Substitutions in an antibody Fv directed at a four helix bundle protein

The antibody Fv covered a patch of its target, a four helix bundle protein, made up of the end of one helix, a short glycine-containing turn, the start of the next helix and a neighbouring loop. All complexes of target and binder were modelled, so the binding outcomes drawn from them were predictions and not measurements.

Target sequence: MPFPFEKLDVYHRALSLVDEANKLSLTLKNNVPFSMLDQMNRAALSVPLNISEGCGRWGAKDHIHFFRISRGLVFELVPLIQILQKGGFINSITYQKIYGDLQAIAQMFTGLINSLERKLPVHAT

Starting design: VH: QVQLVQSGAEVKKPGSSVKVSCKASGGISSEHVISWVRQAPGQGLEWMGRIFISFGLKNYAQKFQGRVTITADKSTSTAYMELSSLRSEDTAVYYCARLDYYEEYDVLVMDYWGQGTLVTVSS VL: DIQMTQSPSSVSASVGDRVTITCRASQGIDKNLAWYQQTPGKAPKLLIYAADKLQSGVPSRFSGSGSGTDFTLTISSLQPEDFATYYCQQNFDIRLTFGPGTKVDIK

Binder residues carry the prefix H: (heavy chain) or L: (light chain), target residues carry none, and numbering is sequential along each chain. Each variant was built on and compared with the template, the best design up to that point.

The first variant, L:F92Q + L:I94V, altered CDR-L3, where L:Phe92 lay against Asn91 and Ile93 and L:Ile94 touched Phe89. The pair was predicted to be very harmful. The Fv could not be placed reliably on the target. Both substitutions reduced nonpolar surface, which may have undermined light chain packing, but their effects could not be separated.

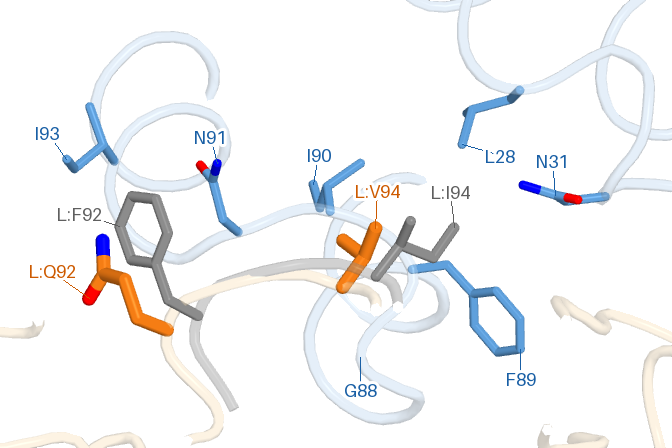
L:F92Q + L:I94V near Phe89, Asn91 and Ile93, with old side chains in gray, new ones in orange and target residues in blue. These views use one predicted model apiece and draw its polar contacts as dashes; the text follows the consensus of the predictions, so the two can differ.

H:F52L replaced a CDR-H2 ring that rested on Ile83, Lys86 and Gly87 at the helix end. It was predicted to impair binding severely. The leucine touched Phe89 and none of the former partners, suggesting that a smaller, branched side chain could not cover the helix end as the flat ring had.

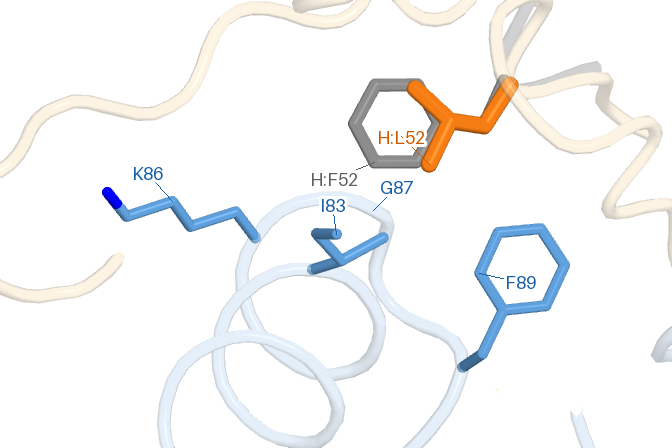
H:F52L with Ile83, Lys86, Gly87 and Phe89.

In CDR-H3, H:D106L removed an aspartate that was hydrogen-bonded to Gln96. This substitution was predicted to be helpful, and the variant became the template. H:Leu106 packed against Ser92 and Gln96. Elsewhere, L:Asn32 gained a hydrogen bond to Ser92, while the H:Lys58 backbone lost one to Asn31. Leucine probably suited this helix face because it supplied packing without the cost of stripping water from a charged group.

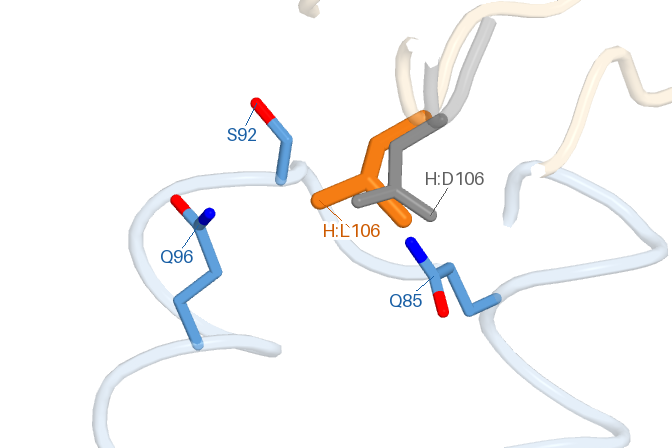
H:D106L with Gln85, Ser92 and Gln96.

H:F52M + H:L108Y changed both the ring over Ile83, Lys86 and Gly87 and a CDR-H3 leucine that touched Gly88. The combination was predicted to be strongly harmful. H:Met52 retained Ile83 and Gly87 but not Lys86. H:Tyr108 lay along Gln85 through Gly88 and hydrogen-bonded to the backbones of Gln85 and Gly88, and H:Val33 reached Gly87. The added contacts did not explain the result. Loss of the phenylalanine may have outweighed them, although the tyrosine was not tested alone.

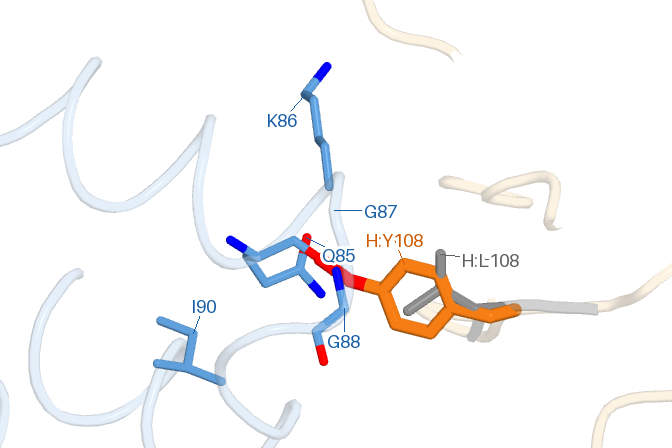
H:L108Y with Gln85, Lys86, Gly87 and Gly88.

The next variant was H:F52Y + H:L57F + L:D30G. In the template, H:Phe52 covered the helix end, H:Leu57 contacted Val32, Pro33 and Phe89, and L:Asp30 only grazed Ser92 and Ile93. Together the substitutions were predicted to impair binding greatly, and no dependable binding geometry emerged. The two enlarged side chains might have crowded CDR-H2, but an effect of the flexible glycine on CDR-L1 could not be excluded.

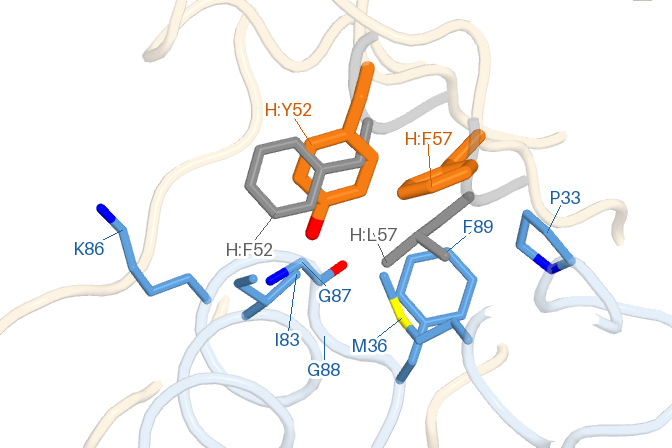
H:F52Y + H:L57F superimposed on the template's pose, with Pro33, Met36, Ile83, Lys86 and Phe89.

H:F55L exchanged another CDR-H2 phenylalanine, whose partner was Ile83. The change was predicted to be very harmful. Leucine still touched Ile83, but nearby H:Phe52 lost its contact with Lys86. The larger ring may therefore have helped to position its neighbour as well as covering Ile83.

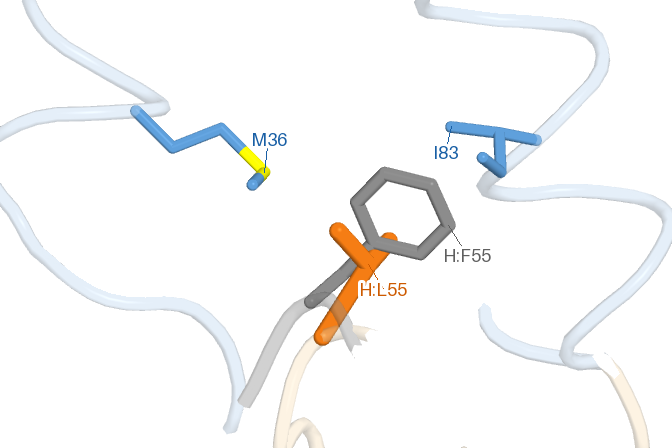
H:F55L with Met36 and Ile83.

L:F92I put an aliphatic side chain in place of the ring lying against Asn91 and Ile93. It was predicted to impair binding sharply. Isoleucine kept both partners and added a backbone hydrogen bond to Asn91, so the contacts offered no clear explanation. A broad aromatic face possibly fitted this surface better than a β-branched side chain.

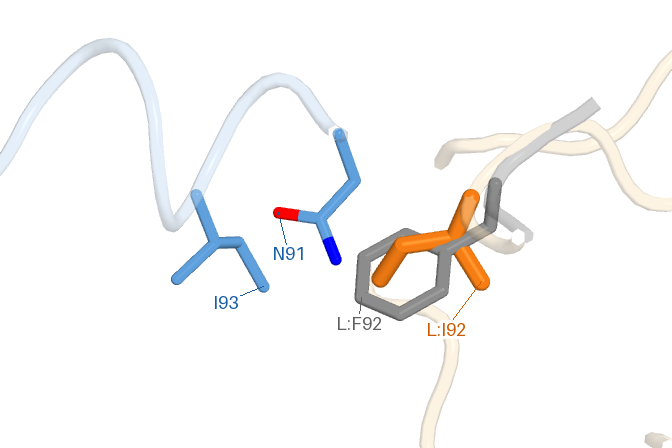
L:F92I with Asn91 and Ile93.

H:F52L was then repeated on the template containing H:Leu106, again removing the ring from Ile83, Lys86 and Gly87. Here it was predicted to be harmful, by a smaller margin than before. The leucine merely brushed Ile83, and H:Val33 gained a contact with Gly87. That contact apparently could not make up for the coverage that phenylalanine had provided.

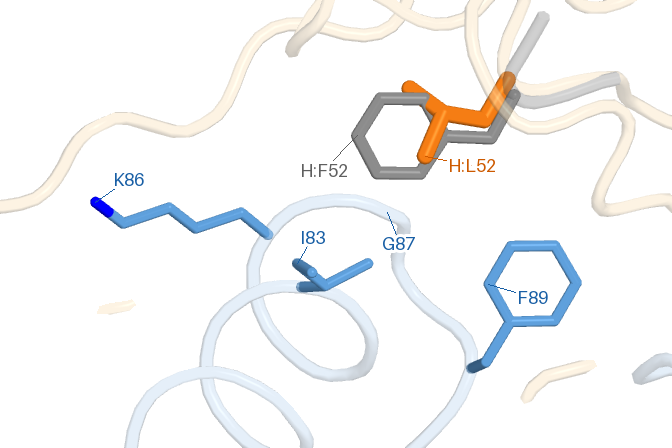
H:F52L with target residues Ile83, Lys86, Gly87 and Phe89.

H:L57M + L:I94M altered two residues that shared Phe89 as a partner. H:Leu57 also touched Val32 and Pro33, and in this template L:Ile94 also touched Asn31. The pair was predicted to improve binding and was carried forward. H:Met57 left Pro33, kept Val32 and Phe89, and reached Ile83 and Leu84, while L:Met94 added Leu28. H:Glu31 formed a salt bridge with Lys86, and Asn31 regained its hydrogen bond to the H:Lys58 backbone but lost contact with H:Asn59. The flexible, unbranched methionines probably fitted further into the nonpolar patch around Phe89, though neither could be credited individually.

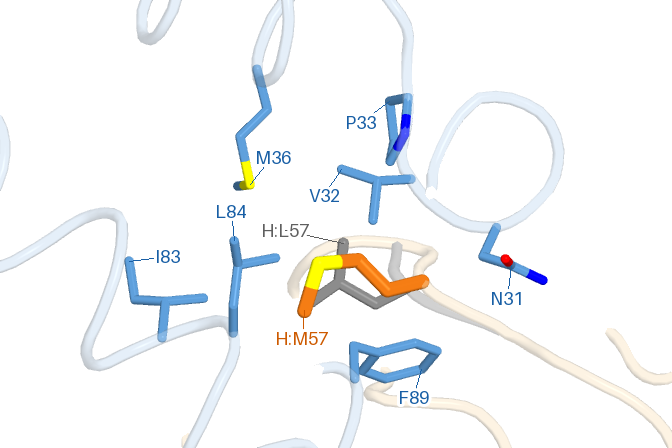
H:L57M with Val32, Pro33, Ile83, Leu84 and Phe89.

H:E31D + H:R50K + H:G56D came next. H:Glu31 held the salt bridge to Lys86, and H:Gly56 lightly touched Asn31 and Pro33. H:Arg50 hydrogen-bonded to the backbones of Gly87 and Gly88 while resting on Gly88 and Phe89. The set was predicted to be helpful, and this variant became the template. H:Lys50 preserved the hydrogen bonds and the Phe89 contact, H:Asp31 had no stable partner, and H:Asp56 stayed peripheral. L:Met94 lost its contact with Asn31. These changes did not account for the gain, but they suggested that lysine could serve the glycine turn and that the salt bridge was dispensable.

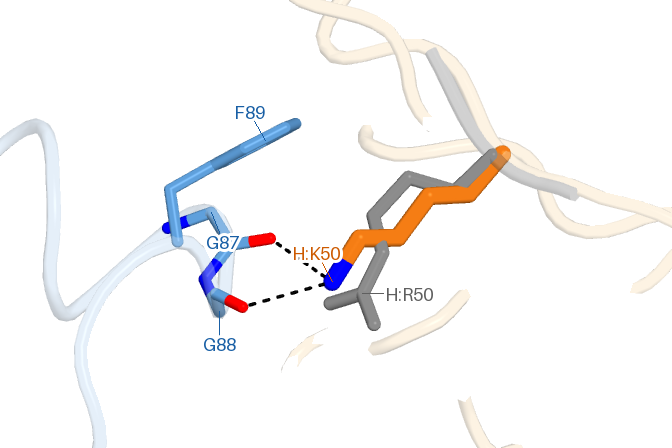
H:R50K with Gly87, Gly88 and Phe89.

H:K50I + H:F55M + H:L106I replaced the lysine at the turn, a phenylalanine that now touched Met36 and Ile83, and a leucine that now lay on Tyr95 and Gln96. The variant was predicted to impair binding severely, and its position on the target was uncertain. An isoleucine side chain cannot donate the lysine's hydrogen bonds, which was one plausible cause, but the other two substitutions may also have disturbed packing.

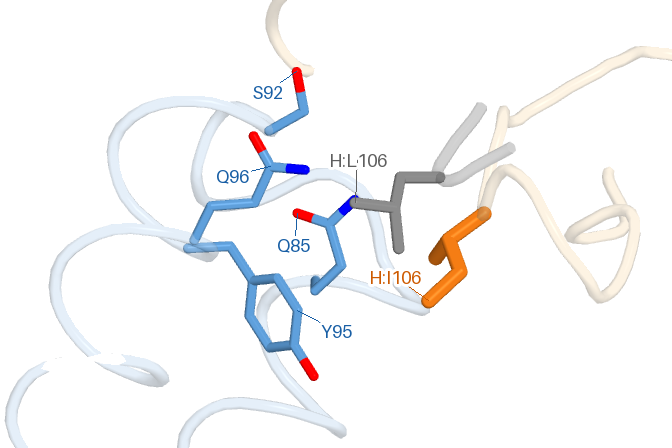
H:L106I superimposed on the template's pose, with Gln85, Ser92, Tyr95 and Gln96.

In CDR-L1, L:N32T replaced the asparagine that was hydrogen-bonded to Ser92. It was predicted to be harmless but of no clear benefit, so the template was retained. Threonine made only glancing contact with Ser92. The hydrogen bond probably contributed little, as is common where water can satisfy the same groups.

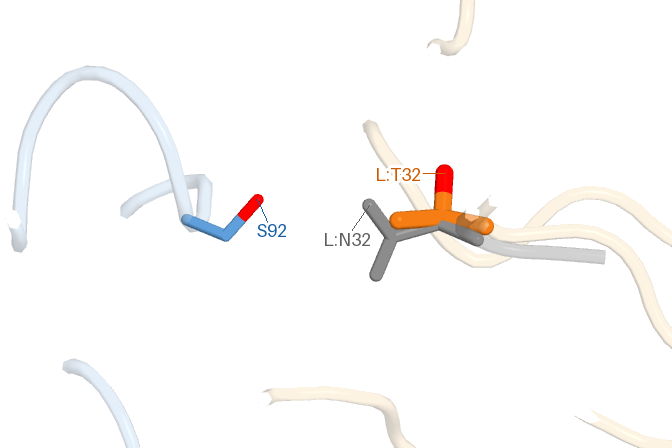
L:N32T with Ser92.

H:K50F changed only the lysine that bonded to Gly87 and Gly88 and leaned on Phe89. This substitution was predicted to be highly harmful. No reliable arrangement of the complex was obtained. A phenyl ring carries neither a charge nor a hydrogen bond donor, and it likely left the turn's backbone carbonyls without a partner.

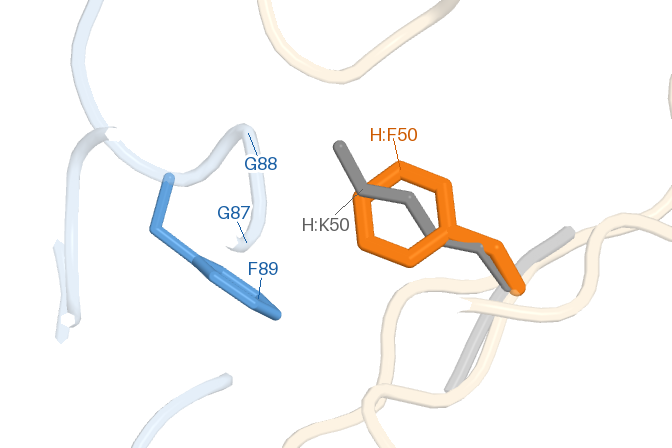
H:K50F with Gly87, Gly88 and Phe89.

H:K50W placed an indole at the same site, where lysine engaged Gly87, Gly88 and Phe89. It was predicted to impair binding greatly. Tryptophan packed against Gly88 and Phe89 and hydrogen-bonded to the Gly87 backbone, but the bond to Gly88 was gone. Carbonyls at the C-terminal end of a helix favour a nearby positive charge, which may explain why arginine and lysine suited the site better than a rigid, neutral donor.

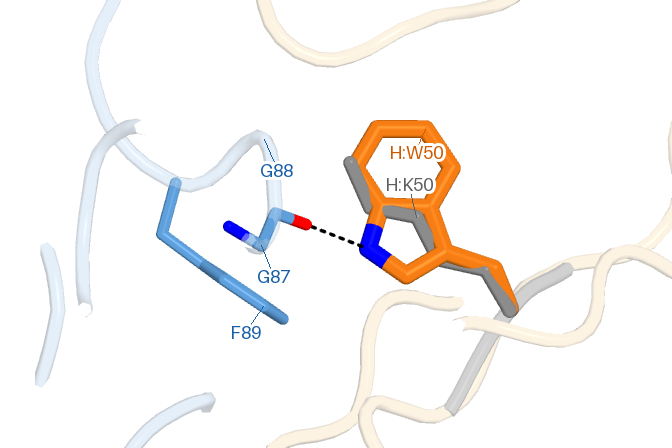
H:K50W with Gly87, Gly88 and Phe89.

The best design overall carried H:E31D + H:R50K + H:G56D + H:L57M + H:D106L + L:I94M. Together these substitutions were predicted to improve binding greatly over the starting design, and the interface was modelled with confidence.

Final design: VH: QVQLVQSGAEVKKPGSSVKVSCKASGGISSDHVISWVRQAPGQGLEWMGKIFISFDMKNYAQKFQGRVTITADKSTSTAYMELSSLRSEDTAVYYCARLDYYEEYLVLVMDYWGQGTLVTVSS VL: DIQMTQSPSSVSASVGDRVTITCRASQGIDKNLAWYQQTPGKAPKLLIYAADKLQSGVPSRFSGSGSGTDFTLTISSLQPEDFATYYCQQNFDMRLTFGPGTKVDIK

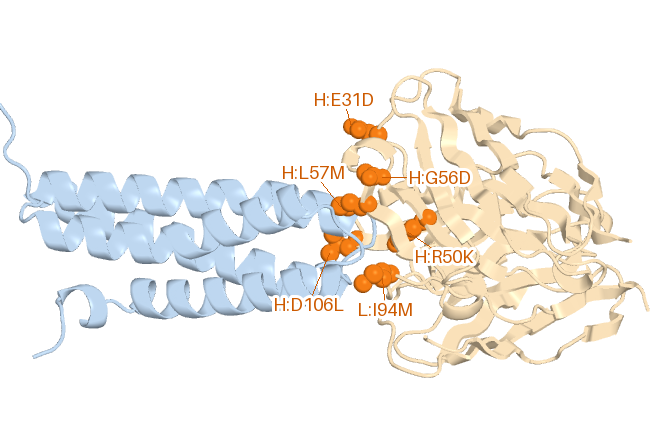
The whole final complex, with the target in pale blue, the binder in pale orange and side chains that differ from the start as orange spheres.

For this target, the predictions favoured a positively charged donor at H:50, lysine or arginine, facing the backbones of Gly87 and Gly88. Around it they favoured phenylalanine at H:52 and H:55 over the Ile83 region, and at L:92 against Asn91 and Ile93. Methionines at H:57 and L:94 were preferred as a pair around Phe89, and leucine was preferred to aspartate at H:106 beside Gln96. H:Lys58, H:Asn59 and H:Tyr101 also contacted the target but were never varied, while the polar contacts from H:31 and L:32 appeared expendable. The changes the predictions most clearly argued against were replacing any of the three phenylalanines with a smaller aliphatic residue, even one that kept the same partners, and putting a bulky, uncharged side chain against the glycine turn at H:50.